Target, thymidylate kinase: MNRPLFVSLDGPKGTGKTTLLEAVTKALRADNQKVIRLCEKKSDPYRGETMALVNRLVRSPCRDLELAVCQRLADSRYWISQHVLTKQPADSIILIDRWYPSDAAFRRIVPFAEILRLNIDRDVRVPDLHVGVVTAPEVSWARAAARTRGLSSTVMHRLEEHVASTQAFERAVADHGWVLCRNEGTIEDATMQVVAEIHKALRCAAERLSGRV

Starting binder, a nanobody (VHH): EVQLLESGGGEVQPGGSLRLSCAASGFTLSKYYMSWYRQAPGKQREWVSTILTDGETFYAESVKGRFTISRDNAKNTLYLQMSSLRAEDTAVYYCAALSGSYGPLQIDNPVLVKYWGQGTLVTVKP

Folding the sequences together gives this model.
Amino acid sequence: MNRPLFVSLDGPKGTGKTTLLEAVTKALRADNQKVIRLCEKKSDPYRGETMALVNRLVRSPCRDLELAVCQRLADSRYWISQHVLTKQPADSIILIDRWYPSDAAFRRIVPFAEILRLNIDRDVRVPDLHVGVVTAPEVSWARAAARTRGLSSTVMHRLEEHVASTQAFERAVADHGWVLCRNEGTIEDATMQVVAEIHKALRCAAERLSGRV
Amino acid sequence: EVQLLESGGGEVQPGGSLRLSCAASGFTLSKYYMSWYRQAPGKQREWVSTILTDGETFYAESVKGRFTISRDNAKNTLYLQMSSLRAEDTAVYYCAALSGSYGPLQIDNPVLVKYWGQGTLVTVKP
């Protein structure tokens, strides 16, 4: 009995991740793959409580509030793991818009190693493939600042803070061997890279199963 | 209160066999992905084998065909049957229970290990 391939796309705000997700989904479906698109925040049964804590953290940054946000998110991801991810067809690819790797970009006080441990100890489902999406920090900053919500849901109010956040995220990607997608050329180039990584993951999973025959 | 206790290590000649055991207490072994890892002197800990909750098994290329992972749910015990042992199999062998991993590609990631055993030494002598 195979399980669905679970893929997360994560990164700082303003990197074109949503557009990339749409393009990757289209490309995989054109190749006759069953793709389930999910979004962490839309799947979160505690979204109101999560946003209340985030808003408090943005107004008054401190470790206790940031840790509470991290714990709230890990509990939400556990719920999604048990009640949403388990219900997906075994022959599908789950593409989720954000999972715990995004905390490496968004959390400034609690170290990512501690955040990762929080999620693992709560039995949060681990992606088969982690894709980190980055763009030149000046570009992603400008995009994030121009959006309707702007930067209101983050503690980062200056370009240099965003640069540091992007660098911290890239360090986490490198430290954990996740795939890094630099969405700095065409969307087509980034899409081809991510699709190729997903196809490789599918082949590896199939080869593990066929090795018994 | 969770414990993983390995046993069955020792010295063996090349081509010989050993059976490692890992007794689990404080949790139900069959509800976790269970793995063996090994660490040779001066090297990083490396994945050896995993058995999934449904009984499906996976092996590192270096041990495929020579090692067999199994479990006895009634005894809450994990096993590693090793045969055709070679000098490069000399290592401390660790039992591991993986936390939160349900995907086919994350069975060999030591960062995901929730519980580690103490280790048992296997020495393959010339």
């Amino acid at each position: 009995m195979n399980r669905p391939l679970f893929v997360s796309l994560d990164g700082p705000k303003g990197t074109g991740k949503t557009t990339l997700l749409e393009a990757v989904t289209k490309a995989l479906r054109a190749d006759n793959q069953k793709v389930i698109r999910l979004c962490e925040k839309k799947s979160d049964p505690y979204r109101g409580e999560t946003m209340a804590l985030v808003n408090r953290l943005v107004r008054s940054p401190c470790r206790d509030l940031e840790l509470a946000v991290c714990q709230r998110l890990a509990d939400s991801r556990y719920w999604i793991s048990q009640h949403v991810l388990t219900k997906q067809p075994a022959d599908s690819i789950i593409l989720i818009d954000r999972w715990y790797p995004s905390d490496a970009a968004f959390r400034r006080i609690v170290p990512f190693a501690e955040i990762l441990r929080l999620n693992i100890d709560r039995d949060v489902r681990v992606p088969d493939l982690h894709v980190g999406v980055v763009t030149a920090p000046e570009v992603s900053w400008a995009r994030a600042a121009a959006r309707t919500r702007g930067l209101s849901s983050t503690v980062m109010h200056r370009l240099e803070e965003h640069v540091a956040s992007t660098q911290a995220f890239e360090r986490a990607v490198a430290d954990h061997g996740w795939v890094l997608c630099r969405n700095e050329g065409t969307i087509e180039d980034a899409t081809m890279q991510v699709v190729a990584e997903i196809h490789k993951a599918l082949r590896c999973a199939a080869e593990r199963l066929s090795g018994r025959v | 209160e969770v414990q993983l206790l390995e046993s069955g290590g020792g010295e063996v000649q090349p081509g010989g066999s050993l059976r490692l055991s890992c007794a689990a207490s404080g949790f139900t072994l069959s509800k976790y992905y269970m793995s063996w890892y090994r660490q040779a002197p001066g090297k990083q800990r490396e994945w050896v084998s995993t058995i999934l909750t449904d009984g499906e098994t996976f092996y590192a290329e270096s041990v495929k065909g020579r090692f067999t992972i199994s479990r006895d749910n009634a005894k809450n015990t994990l096993y590693l049957q090793m045969s055709s042992l070679r000098a490069e199999d000399t290592a401390v062998y660790y039992c591991a229970a993986l936390s939160g991993s349900y995907g086919p590609l994350q069975i060999d990631n030591p960062v995901l290990v929730k519980y580690w055993g103490q280790g048992t030494l296997v020495t393959v002598k010339p």

The site centered on a target loop running from D123 to D128, flanked by helical residues L116 to D121 and A201 to L209, with R3 nearby. The nanobody engaged it mainly through CDR3. Numbering is sequential along each chain and follows no antibody scheme. All structures and outcomes here were predicted by computation, and none was tested experimentally. Each mutant was built on and compared with the parent, the best design up to that point.

F58E/Q106L changed two binder residues. F58 in CDR2 had rested against target R208, while Q106 in CDR3 had touched target V126 and hydrogen-bonded to the backbone of P127 and D128. Predicted effect: very unfavorable for binding. The mutant could not be placed reliably on the target. Leucine cannot make glutamine's side-chain hydrogen bonds, a plausible cost, though inseparable here from the loss of the ring at 58. The starting design remained the parent.

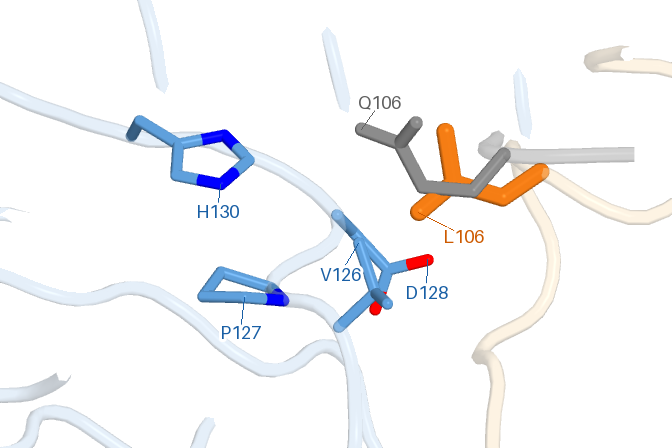
Q106L beside target V126, P127, D128 and H130, with the old side chain in gray, the new one in orange and target residues in blue. Dashes in these pictures mark polar contacts in a single prediction; the text follows the consensus of the predictions, so the two can differ.

D108S removed the CDR3 carboxylate that had formed a salt bridge with target R208. With this substitution, modelled binding got worse, and the mutant was dropped. No dependable pose emerged. Serine is short and uncharged, so the likely cost was leaving the arginine without that acidic partner.

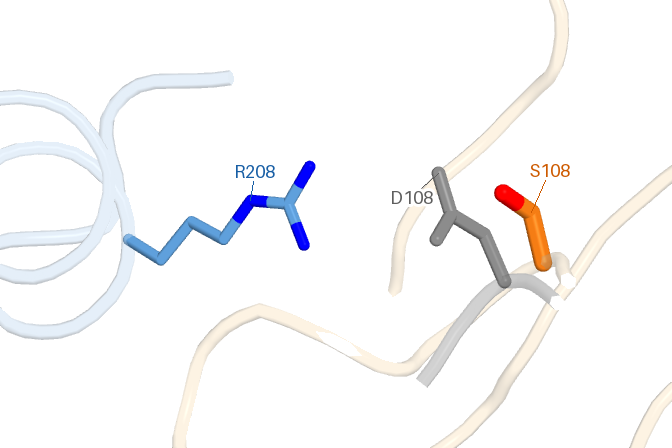
D108S beside target R208.

P104I/D108E altered two CDR3 residues facing one target helix. P104 had touched target A205 and hydrogen-bonded to R208 through its own backbone, and D108 had made the salt bridge. On this prediction, the pair would make binding much stronger, and it became the parent. I104 kept the backbone bond and lay against target A205, R208 and L209, while E108 kept the salt bridge. Binder Q106 lost its bond to target P127. Broader nonpolar contact with the helix and a longer reach to the arginine may both have helped, but neither substitution was tried alone.

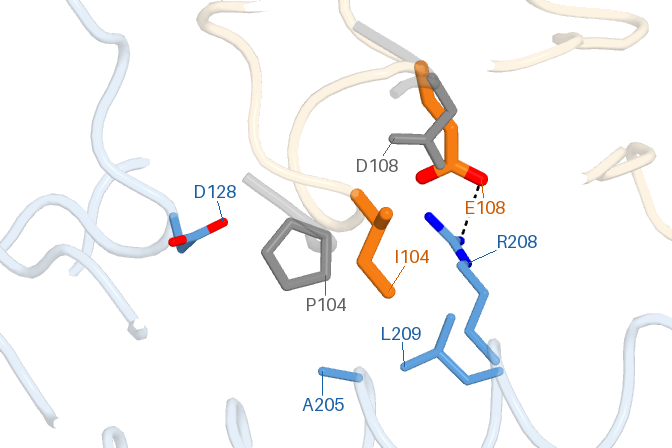
P104I/D108E beside target D128, A205, R208 and L209.

Y33W/K114N enlarged a CDR1 ring that had only grazed target R3 and replaced a CDR3 lysine that had touched target D121 and formed a salt bridge with D123. Computed consequence: greatly weakened binding, so the parent stood. The mutant's placement was uncertain. Removing a positive charge beside two target aspartates seemed the likelier cause, although the bulk of tryptophan could have contributed.

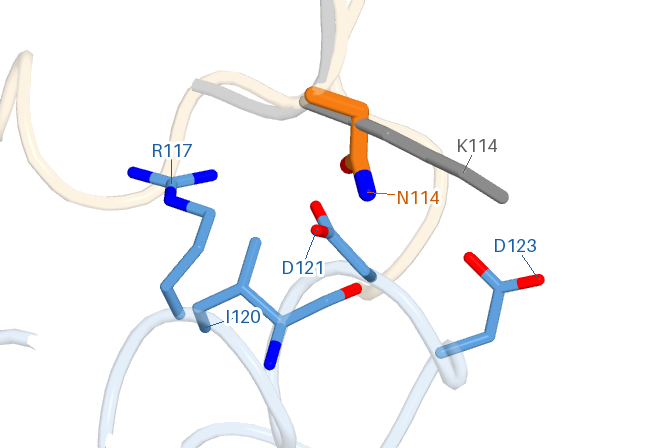
K114N, with the mutant laid onto the parent's pose, beside target R117, I120, D121 and D123.

D54I/L112Y paired a CDR2 position that had no lasting target contact with a CDR3 leucine that had nestled against target L116, I120 and V126. The prediction for binding was a probable wash, and neither substitution was kept. I54 likewise made no lasting contact, and Y112 retained I120 and V126 but not L116. Elsewhere, binder L105 gained a backbone hydrogen bond to target D128 and binder Q106 reached target H130, while binder I104 lost target A205. The nonpolar patch apparently accommodated a ring, with gains and losses roughly cancelling.

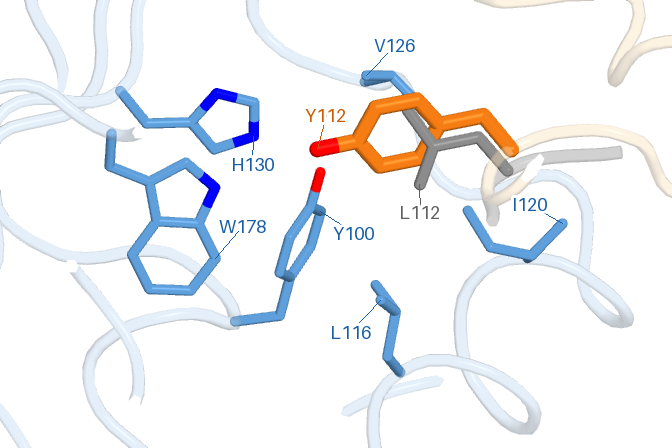
L112Y among target Y100, L116, I120, V126, H130 and W178.

Y33F/Q106Y removed the hydroxyl from binder Y33, which had brushed target R3, and replaced the glutamine that had touched target V126 and bonded to the D128 backbone. Expected effect: strongly unfavorable for binding, leaving the parent unchanged. F33 still brushed R3, whereas Y106 leaned on target D128 and H130 without the hydrogen bond. Binder S99 and G100 gained bonds to target I120 and D123, respectively, and binder L112 lost contact with I120. This suggested that the large ring at 106 had sacrificed a polar anchor and shifted CDR3, though a share for Y33F could not be excluded.

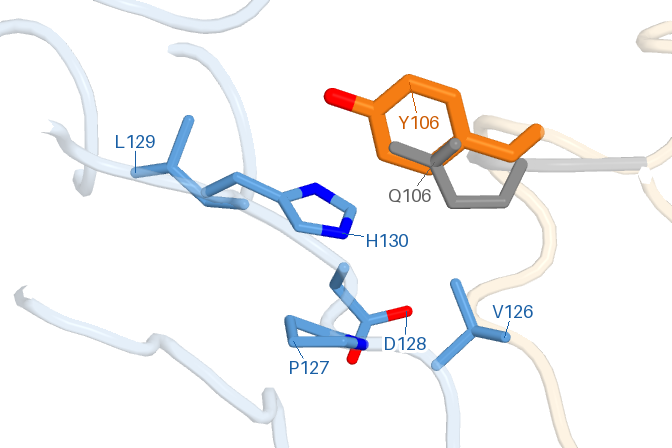
Q106Y beside target V126, P127, D128, L129 and H130.

L105Y put an aromatic ring in place of the CDR3 leucine that had sat against target A201, C204 and A205. Here, predicted binding got much worse, and leucine was retained. There was no trustworthy pose to inspect. Those small target side chains probably formed a shallow nonpolar seat that fitted leucine but not the longer, stiffer tyrosine.

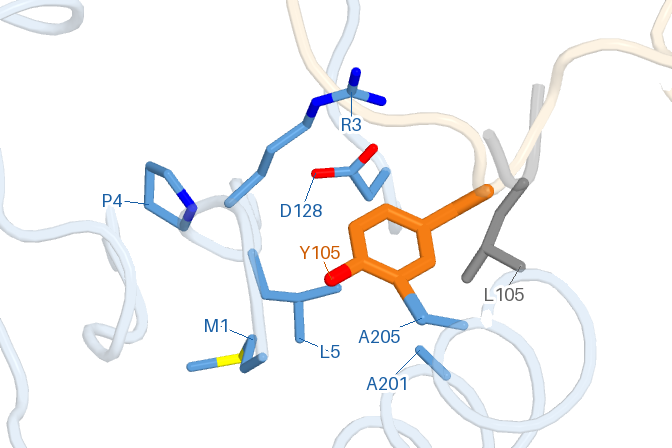
L105Y near target R3, L5, D128, A201 and A205.

L105K introduced a charge at the same binder position, where leucine had covered target A201, C204 and A205. By this prediction, lysine would make binding far weaker, so it was set aside. The complex was again poorly defined. Burying an ammonium group against a nonpolar surface is costly, and nearby target D128 apparently did not compensate.

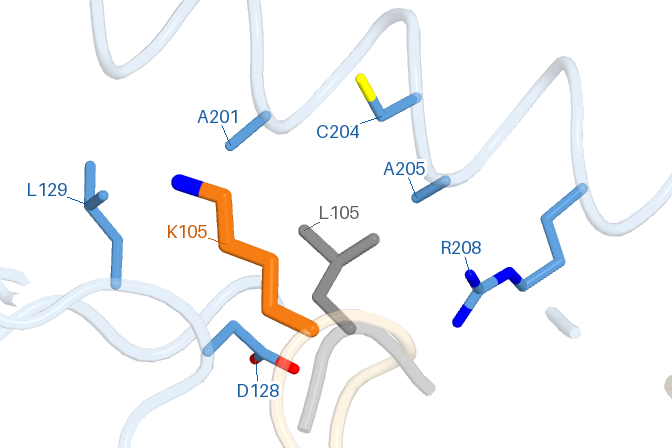
L105K, with the mutant laid onto the parent's pose, near target D128, A201, C204, A205 and R208.

G100D/K114Y added an acid at a CDR3 glycine that had no persistent target contact and replaced the lysine that had touched target D121 and paired with D123. The modelled consequence was sharply weakened binding, and the parent was kept. No pose could be trusted. Adding a negative charge and removing a positive one near these target aspartates may both have hurt, as may restricting the glycine backbone.

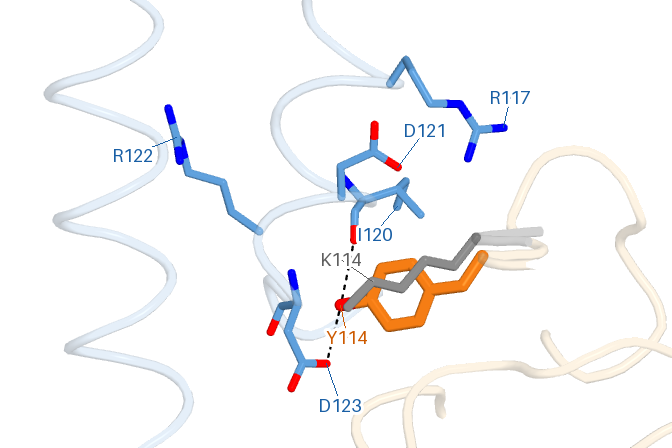
K114Y beside target R117, I120, D121, R122 and D123.

G100S changed only that binder glycine, which had held no consistent contact with the target. For binding, the computed verdict was a probable impairment, and glycine stayed. S100 merely brushed target R3, which did not explain the loss. CDR3 may have needed a backbone conformation here that glycine adopts most easily.

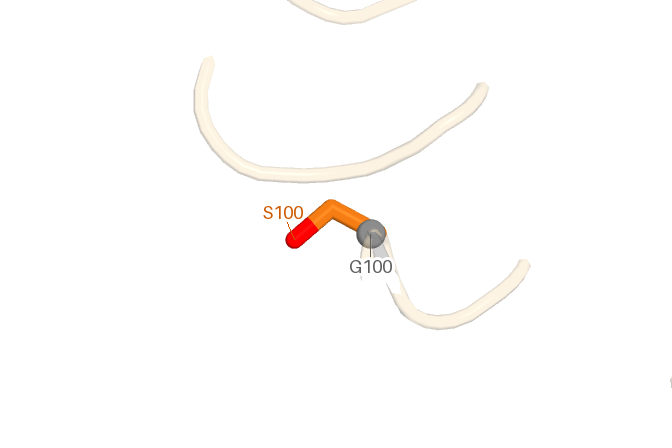
G100S, with no target residue close enough to be drawn.

E56R/L105G reversed the charge of a CDR2 glutamate that had formed a salt bridge with target R212 and removed the leucine side chain lying on target A201, C204 and A205. Predicted effect: highly unfavorable for binding, so neither was carried forward. The mutant found no convincing position. Repulsion between arginines and an empty nonpolar seat were both plausible causes, and their shares could not be separated.

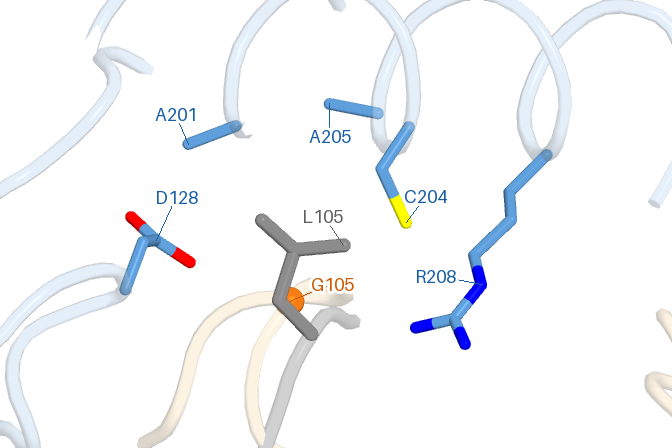
L105G beside target D128, A201, C204, A205 and R208.

F58V/S101G made two binder residues smaller. F58 had rested on target R208 and L209, and S101 in CDR3 had lain against target R125, with hydrogen bonds to D123, R125 and V126. With this pair, modelled binding got better, and the mutant became the parent. V58 kept only R208, and G101 scarcely reached R125. Binder Q106 gained contact with target H130, while binder S99 no longer lay against target D123. These mostly reduced contacts did not account for the gain. Glycine may have relaxed the loop, but neither substitution was isolated.

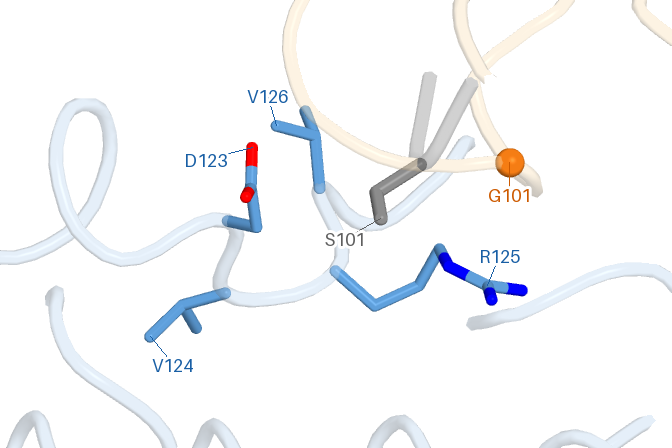
S101G beside target D123, V124, R125 and V126.

V58D/G100M replaced the binder valine that had touched target R208 and a binder glycine that had no stable contact. On this prediction, the substitutions would make binding much weaker, and both were discarded. The pose was unreliable. The result fitted a preference for glycine at 100, and perhaps for a nonpolar residue at 58, although acids at 58 had appeared only in double mutants.

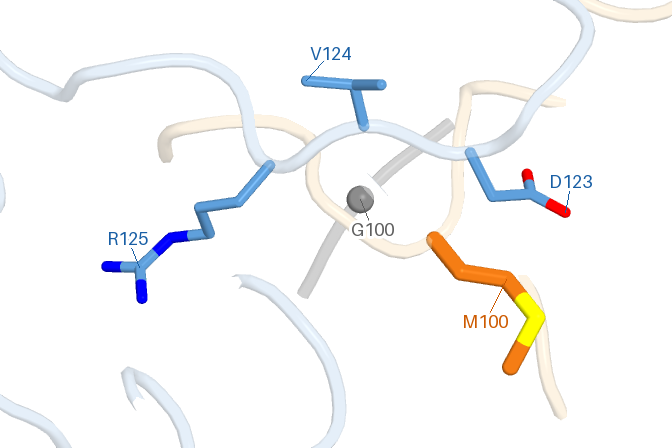
G100M near target D123, V124 and R125.

Q106P replaced the binder glutamine that had touched target V126 and H130 and hydrogen-bonded to the D128 backbone. Expected consequence: weakened binding, so glutamine remained. P106 only skimmed target P127 and D128. Like leucine and tyrosine, proline lacks a side-chain amide, which supported the idea that this group anchored CDR3 to the target loop.

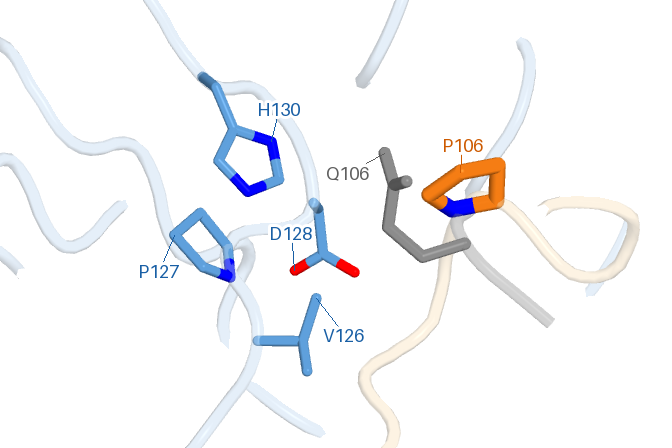
Q106P beside target V126, P127, D128 and H130.

Y102V shrank a CDR3 residue that had made only glancing contact with target R125, V126 and D128. The prediction for binding was a probable improvement, and a large one, so the substitution was kept. V102 lightly touched target R3 and V126. Binder V58 lost contact with target R208, binder Q106 lost target H130, and binder I104 lost a backbone hydrogen bond to target D128. The contacts left the gain unexplained, though removing a bulky, little-used ring may have let CDR3 settle more easily.

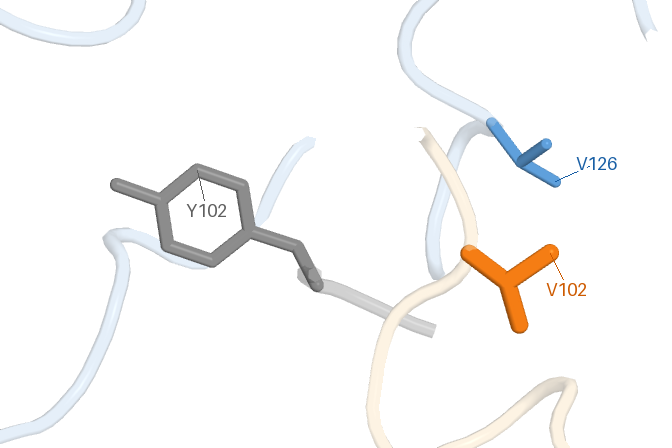
Y102V, with the parent laid onto the mutant's pose, beside target V126.

The best design overall carried F58V/S101G/Y102V/P104I/D108E. It had a confidently modelled interface and was predicted to bind far better than the start.

Final binder: EVQLLESGGGEVQPGGSLRLSCAASGFTLSKYYMSWYRQAPGKQREWVSTILTDGETVYAESVKGRFTISRDNAKNTLYLQMSSLRAEDTAVYYCAALSGGVGILQIENPVLVKYWGQGTLVTVKP

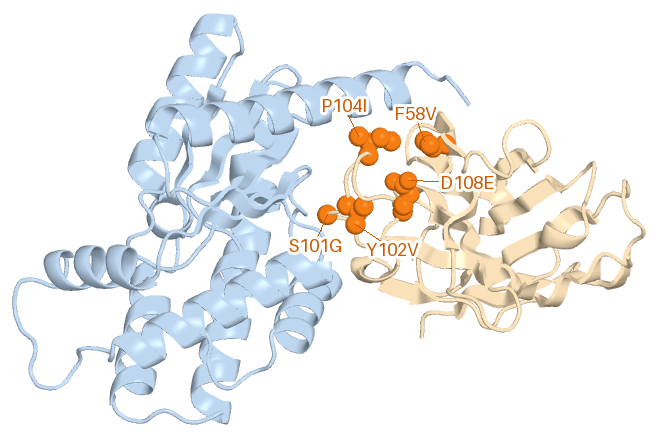
The whole final complex, with the target in pale blue, the binder in pale orange and the side chains that differ from the start as orange spheres.

The predictions favored a binder whose CDR3 spanned the target loop and both flanking helices. Against target A201 to L209, they favored aliphatic side chains at binder 104 and 105, particularly leucine at 105, and an acid at 108 to pair with target R208. Along the loop, they favored glutamine at binder 106 to bond to the target D128 backbone and, on evidence from double mutants only, lysine at binder 114 beside target D121 and D123. Binder S99, G100 and G101 added hydrogen bonds to this loop, the backbones of binder V111 and V113 held target R117, and binder 112 covered target I120 and V126 as either leucine or tyrosine.

Small residues were favored at binder 100 to 102: glycine at 100, valine at 102, and glycine at 101, which arrived together with valine at 58. The predictions argued against adding a side chain at 100, placing an aromatic or positively charged residue at 105, replacing the amide at 106, or giving up the salt bridges to target R208 and D123.